Designing a minibinder for a MATH domain from Clytia hemisphaerica

The binder covers a set of strands and adjoining loops on a MATH domain-containing protein from Clytia hemisphaerica. This surface offers hydrophobic side chains, scattered charges and backbone groups open to hydrogen bonding. Every structure and binding outcome here is predicted by computation rather than measured.

Target sequence: MLTRCFYTLKGHKLKVNFYPNDYKDLVNSHAAIYFQSDEGSFDDTLKWPMKILIEYSAVDENGLAVYSNSFDTCYGVGNSFQRPPHLDDGWGSNDFFPVNYAPIQHNTLILAIKITYL

Starting binder, 94 residues: SDKASAAYVPAPDGGTIVYPHLPLNQNDENGGFMTKEDFQDMIAAVELIADKKPEVYVAALEALLVMLEDHIEEHGSDDAREAAREVRRLLREA

In silico complex, binder last:
Amino acid sequence: MLTRCFYTLKGHKLKVNFYPNDYKDLVNSHAAIYFQSDEGSFDDTLKWPMKILIEYSAVDENGLAVYSNSFDTCYGVGNSFQRPPHLDDGWGSNDFFPVNYAPIQHNTLILAIKITYL
Amino acid sequence: SDKASAAYVPAPDGGTIVYPHLPLNQNDENGGFMTKEDFQDMIAAVELIADKKPEVYVAALEALLVMLEDHIEEHGSDDAREAAREVRRLLREA
Repeated sequence: MLTRCFYTLKGHKLKVNFYPNDYKDLVNSHAAIYFQSDEGSFDDTLKWPMKILIEYSAVDENGLAVYSNSFDTCYGVGNSFQRPPHLDDGWGSNDFFPVNYAPIQHNTLILAIKITYL
Repeated sequence: SDKASAAYVPAPDGGTIVYPHLPLNQNDENGGFMTKEDFQDMIAAVELIADKKPEVYVAALEALLVMLEDHIEEHGSDDAREAAREVRRLLREA
């Protein structure tokens, strides 16, 4: 599992968890990726829950978006985008891309993540 | 500072995140520390895009720079500082 955090334009902190080999029930078939809110420096001044559309993809060696997917956080995501701390796991894809067709060059995966506030 | 030092790229539609190399059986026991070879690999991967999608290339370089700056802050890595200088040079030339 690889973890990366970043701040959105409005100052919410997101955590991205990437599983190159599988998460839970898809052992060694697919990579998985999950998003959730993380504790950030601006949380006291922000609105909660985060109401966003998340669009995500890998980027291939030609700069093209591949294995694209999206979801919004307005329903069906439990507490994953509530103000931290929360107990819920992240939300995303357990079948992001097949491990045998990973868009990796020079041992590096490039991800594109677009956040749109709703 | 706690402001725009975060990993967000100010593109109108969000940001691009560049992850380090991802071997299928990766072990996290090295505490997230990255080597000079890791930085060279990430730069090489991003450079493949330069002529084909310059706007994606610039976004990927900016994301890589943020990751390198976070690594410098966390570990004090001289190799990460050198890589960050190279990425800044590439951004100036793009």

The binder's second strand initially lies along target Asn107 to Ile113, its first helix rests on the loops around target Asn62 and His106, and its second helix reaches target Arg4. All mutations are in the binder. Each design is made from and compared with the reference, the best design so far.

The first design changes tyrosine 8 to arginine, leucine 22 to alanine, proline 23 to serine and lysine 53 to asparagine. Its predicted binding is about equivalent to the reference, which stays. Position 8 releases target Tyr7, and position 22 releases target Leu2 and Phe18. Binder Leu24 now meets Phe18 and Asn53 hydrogen bonds to the target's Gly63 backbone, perhaps compensating.

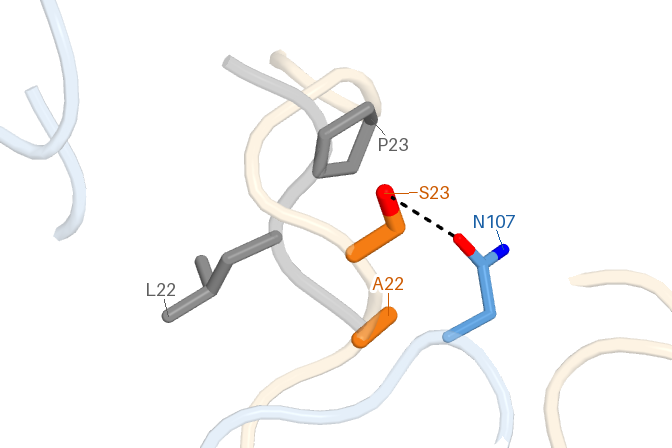
Leucine 22 to alanine and proline 23 to serine near target Asn107, with old side chains gray, new ones orange and target residues blue. In every panel, a dashed line is a polar contact in that particular model; the discussion ignores those that don't recur across predictions.

The model suggests that aspartate 2 to proline, leucine 22 to phenylalanine, asparagine 25 to glutamine and alanine 45 to serine greatly loosen binding. No reliable complex forms. In the reference, Leu22 lies against target Leu2 and Phe18, and Ala45 against target Thr108. A ring or hydroxyl might fit these places poorly, but neither is tested alone.

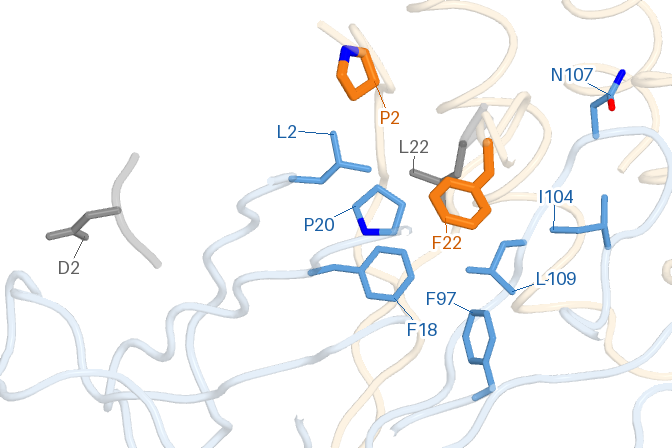
Leucine 22 to phenylalanine and aspartate 2 to proline, with target Leu2, Phe18 and Leu109.

If valine 56 becomes serine and methionine 67 becomes glutamine, binding is expected to fall sharply. Both second-helix positions turn polar, and the binder's placement becomes uncertain. Val56 only grazes the target and Met67 leans on target Arg4, so the contacts explain little.

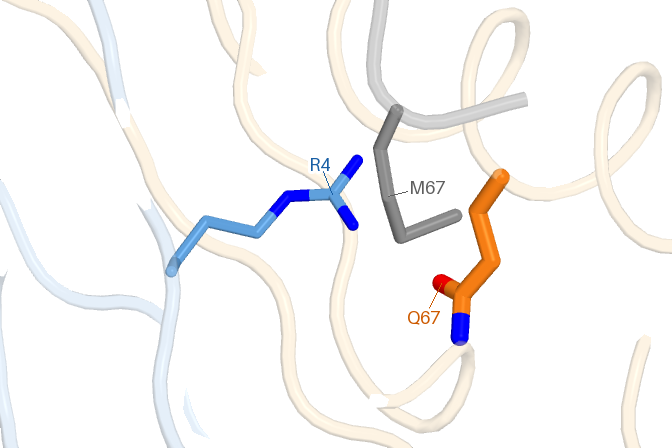
Methionine 67 to glutamine beside target Arg4.

Following tyrosine 19 to phenylalanine and alanine 45 to isoleucine, the complex shows severely impaired predicted binding, with no dependable arrangement. Tyr19, which lies against target Arg4, Val16 and Leu111, loses only a hydroxyl. Branched isoleucine may crowd target Thr108.

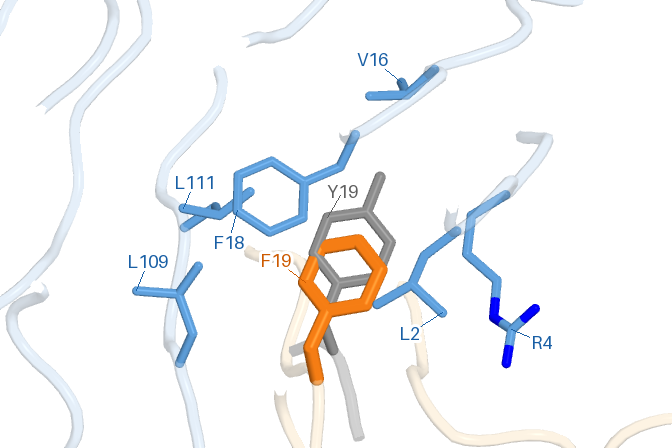
Tyrosine 19 to phenylalanine among target Arg4, Val16 and Leu111.

Alanine 6 to serine with aspartate 41 to isoleucine is predicted to be much weaker than the reference. The binder finds no convincing position. Ala6 has no lasting contact, whereas first-helix Asp41 rests on target His106, making the latter mutation the likelier cause.

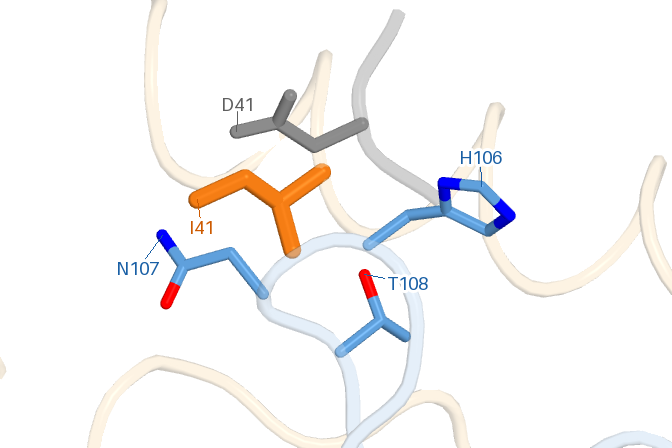
Aspartate 41 to isoleucine near target His106, Asn107 and Thr108.

Modeling indicates that glycine 15 to leucine and alanine 45 to glutamine loosen binding drastically, leaving no trustworthy complex. Both add bulk where there may be little room, one near target Ile113 and Lys114, the other against target Thr108.

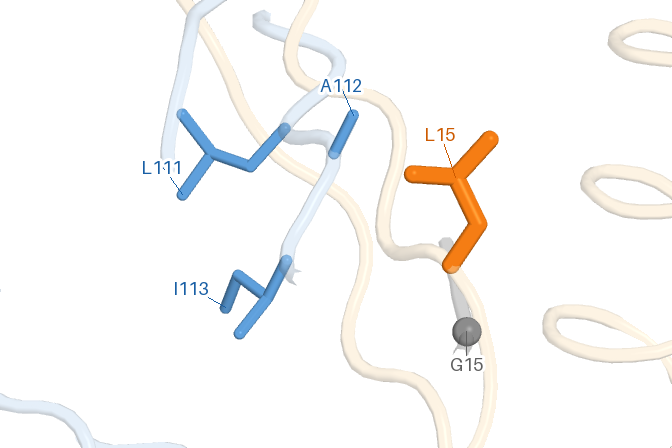
Glycine 15 to leucine, laid onto the reference pose, beside target Leu111, Ala112 and Ile113.

If leucine 24 becomes alanine and lysine 52 becomes glutamate, predicted binding drops steeply. Ala24 settles against target Asn107, but position 52 loses its hydrogen bond to target Asn62. Binder Leu48 also leaves target Glu61, whose negative charge may repel the new glutamate, and binder Ile17 and Tyr19 shed some packing.

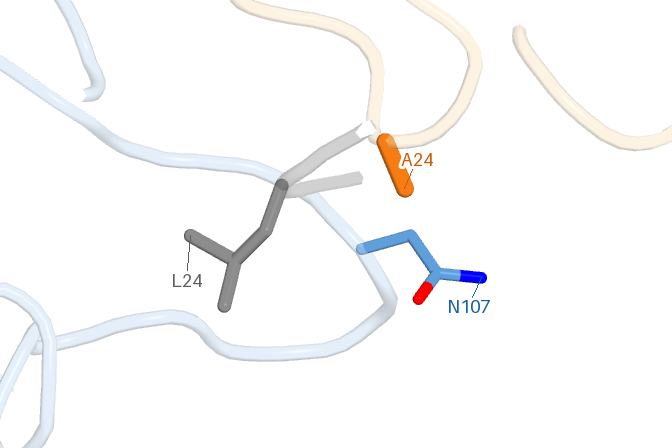
Leucine 24 to alanine beside target Asn107.

Following tyrosine 19 to phenylalanine, leucine 22 to arginine, proline 23 to valine and lysine 53 to valine, modeled binding is impaired. Val53 still rests on target Gly63, but Phe19 and Arg22 merely brush the surface their predecessors covered. Loosening both strand positions together plausibly accounts for the decline.

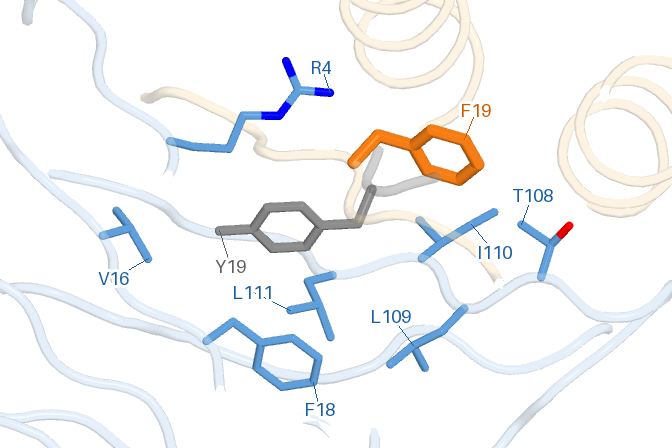
Tyrosine 19 to phenylalanine near target Arg4, Thr108, Leu109 and Ile110.

Glycine 14 to leucine, threonine 16 to glutamate, asparagine 25 to leucine and alanine 45 to serine give far weaker predicted binding, without a credible complex. The reference has Thr16 on target Ala112 and Ala45 on target Thr108. Every replacement of Ala45 has accompanied a collapse, hinting at a tight fit, though always alongside other mutations.

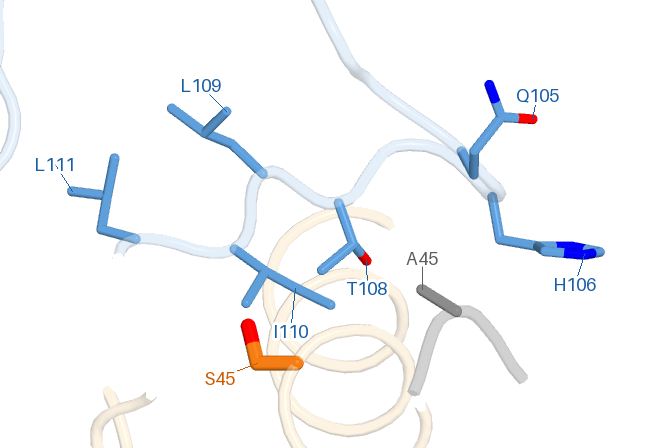
Alanine 45 to serine, laid onto the reference pose, near target Gln105, His106 and Thr108.

The model suggests that alanine 6 to leucine, tyrosine 19 to glutamate, proline 23 to asparagine and glutamine 26 to proline leave binding about unchanged, so the reference stays. The binder shifts, Glu19 only skims target Leu2, and binder Ile17 and Val18 lose hydrophobic contacts. The contacts do not explain this tolerance, but Tyr19 appears dispensable here.

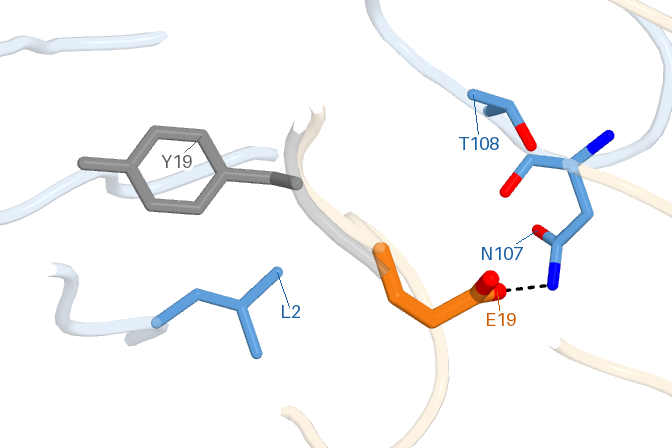
Tyrosine 19 to glutamate near target Leu2, Asn107 and Thr108.

If lysine 3 becomes aspartate, threonine 16 glutamate, methionine 67 glutamine and aspartate 70 glutamine, binding is expected to rise. All four are carried into a new reference. The binder shifts, and Glu16 moves to target Thr8, Leu9 and Ile115, hydrogen bonding to the backbones of the last two. Binder Ala4 and Ala11 gain packing, while position 70 loses its salt bridge to target Arg4. Glu16 and Gln67 each appeared in a much weaker design, so the gain probably depends on the combination and its new strand alignment.

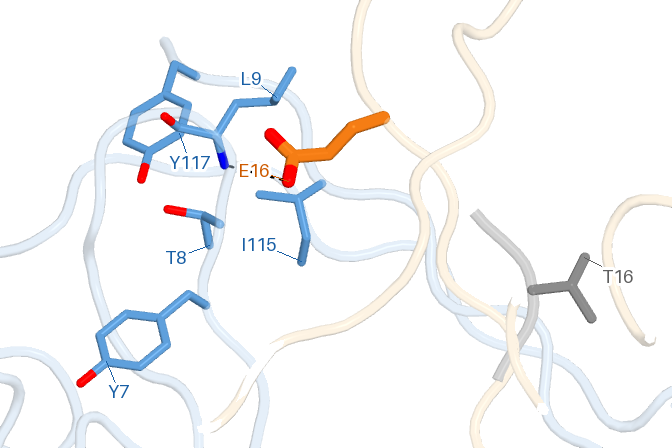
Threonine 16 to glutamate beside target Thr8, Leu9 and Ile115.

Following alanine 11 to phenylalanine, glutamate 16 to arginine, leucine 48 to valine and glutamine 67 to valine, predicted binding is badly impaired. Arg16 loses the bonds to target Leu9 and Ile115, Phe11 trades target Lys114 for Ala112, and the shorter Val48 no longer reaches target His106. Binder Pro20 also loses its backbone bond to target Leu111, suggesting that the strand pairing has slipped.

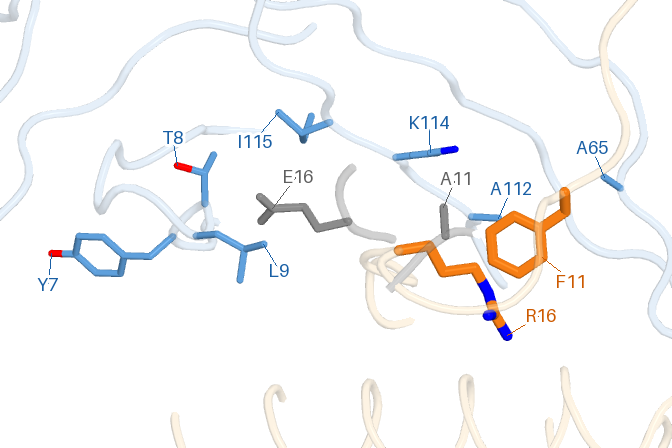
Glutamate 16 to arginine and alanine 11 to phenylalanine, with target Leu9, Ala112, Lys114 and Ile115.

Glutamate 16 back to threonine, with proline 20 to asparagine, is predicted to be stronger, and this design becomes the reference. Both positions give up some packing but keep their backbone bonds, to target Ile115 and Leu111 respectively. The alignment therefore does not need glutamate. Asparagine supplies the backbone NH that proline lacks and may regularize the strand, although the two mutations are not separated.

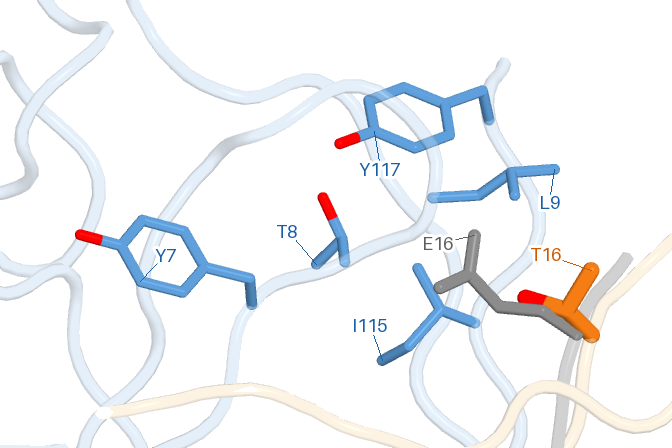
Glutamate 16 to threonine beside target Thr8, Leu9 and Ile115.

The modeled complex suggests that serine 5 to asparagine, isoleucine 17 to alanine, leucine 24 to glutamine and glutamine 70 to glutamate greatly loosen binding. Ile17 had covered target Lys114, and Leu24 target Phe18, Ile104 and Asn107. Their replacements keep none of this packing, and binder Tyr8 leaves target Tyr7 as the binder shifts. A salt bridge from Glu70 to target Arg4 evidently cannot compensate.

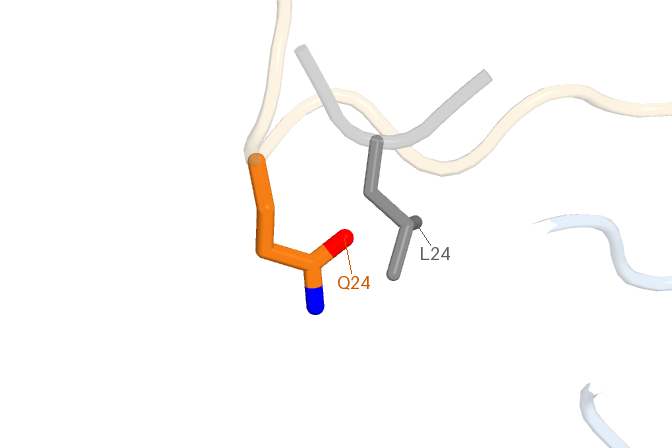
Leucine 24 to glutamine, with no target residue close enough to be drawn.

If threonine 16 becomes leucine and lysine 52 becomes histidine, computed binding falls a long way. His52 still hydrogen bonds to target Asn62, through its backbone. Leu16, however, abandons target Leu9 and Ile115 for Ile110 and Ala112, and binder Tyr8 loses its hydrogen bonds. The greasier side chain may favor a poorer strand alignment.

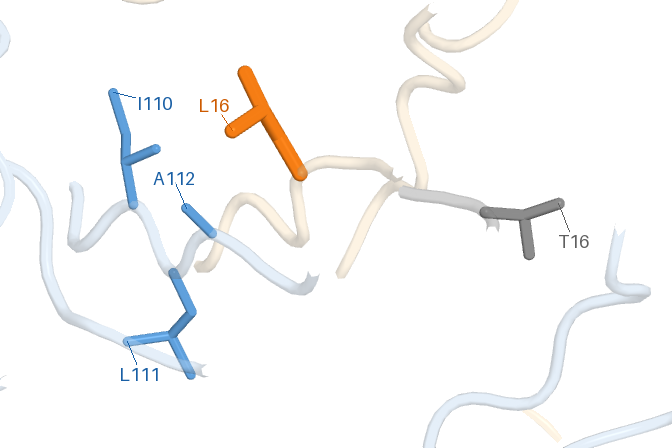
Threonine 16 to leucine near target Ile110, Leu111 and Ala112.

Following tyrosine 19 to phenylalanine, asparagine 25 to arginine, aspartate 41 to glutamate and lysine 53 to arginine, predicted binding is heavily impaired, and no reliable placement emerges. In the reference, Tyr19 covers target Val59 and Ala112, Asn25 hydrogen bonds to target Asn107, Asp41 meets target His106, and Lys53 meets target Gly63. With all four disturbed, the cause remains open.

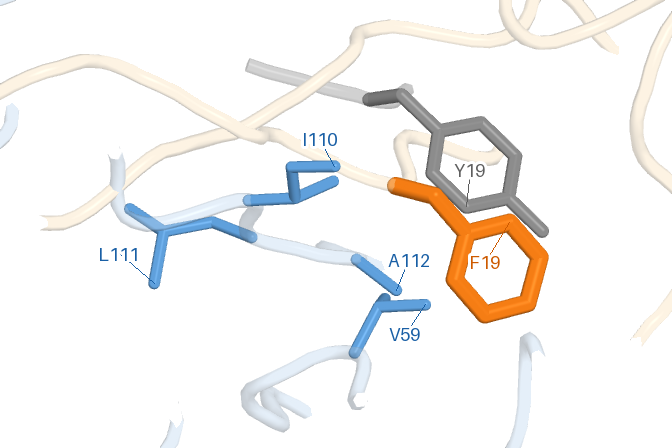
Tyrosine 19 to phenylalanine, laid onto the reference pose, near target Val59 and Ala112.

Tyrosine 8 to phenylalanine with leucine 22 to alanine is predicted to bind far more weakly. Phe8 lacks the hydroxyl that probably bonded to the backbone of target Tyr7 and Thr8, and it moves to target Ala65 and Ala112. Ala22 cannot fill the site formed by target Arg4, Phe18, Leu109 and Leu111, and the strand slides back toward its starting alignment. The first design tolerated mutations at both positions, so their importance seems specific to the newer alignment.

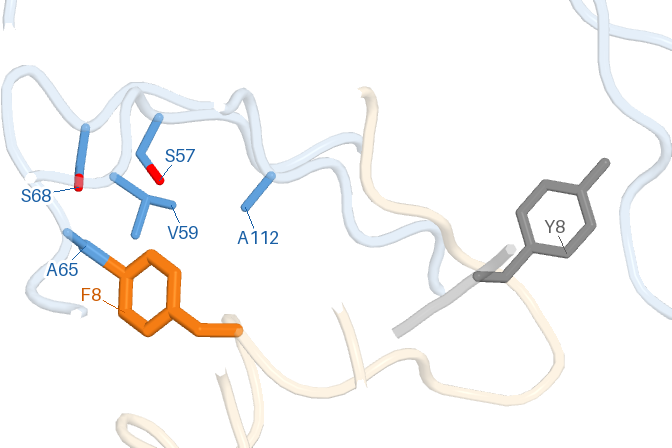
Tyrosine 8 to phenylalanine near target Val59, Ala65 and Ala112.

The best design overall is the thirteenth, with a confidently modeled interface and far better predicted binding than the start. Its net mutations are lysine 3 to aspartate, proline 20 to asparagine, methionine 67 to glutamine and aspartate 70 to glutamine.

Final binder: SDDASAAYVPAPDGGTIVYNHLPLNQNDENGGFMTKEDFQDMIAAVELIADKKPEVYVAALEALLVQLEQHIEEHGSDDAREAAREVRRLLREA

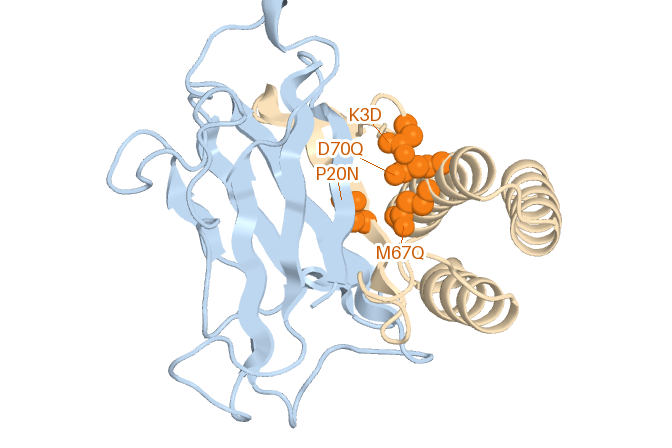
The final complex, with the target pale blue, the binder pale orange and side chains that differ from the start as orange spheres.

On this target, the predictions favor extended backbone pairing, from binder Thr16, Val18, Asn20, Leu22 and Leu24 to target Ile115, Ile113, Leu111, Leu109 and Asn107 respectively. They favor leucines at binder positions 22 and 24 around target Phe18, isoleucine at 17 and an acid at 13 against target Lys114, and tyrosine at 8 bonding to the backbone of target Tyr7 and Thr8. On the first helix, they favor a small Ala45 against target Thr108, Asp41 and Leu48 on target His106, and Lys52 bonding to target Asn62. Neutral glutamines suffice beside target Arg4.

Although no mutation is tested alone, the predictions argue against enlarging Ala45, replacing Asp41 or Lys52, placing leucine or arginine at position 16, and giving up the strand's hydrophobic packing, even where a salt bridge is gained.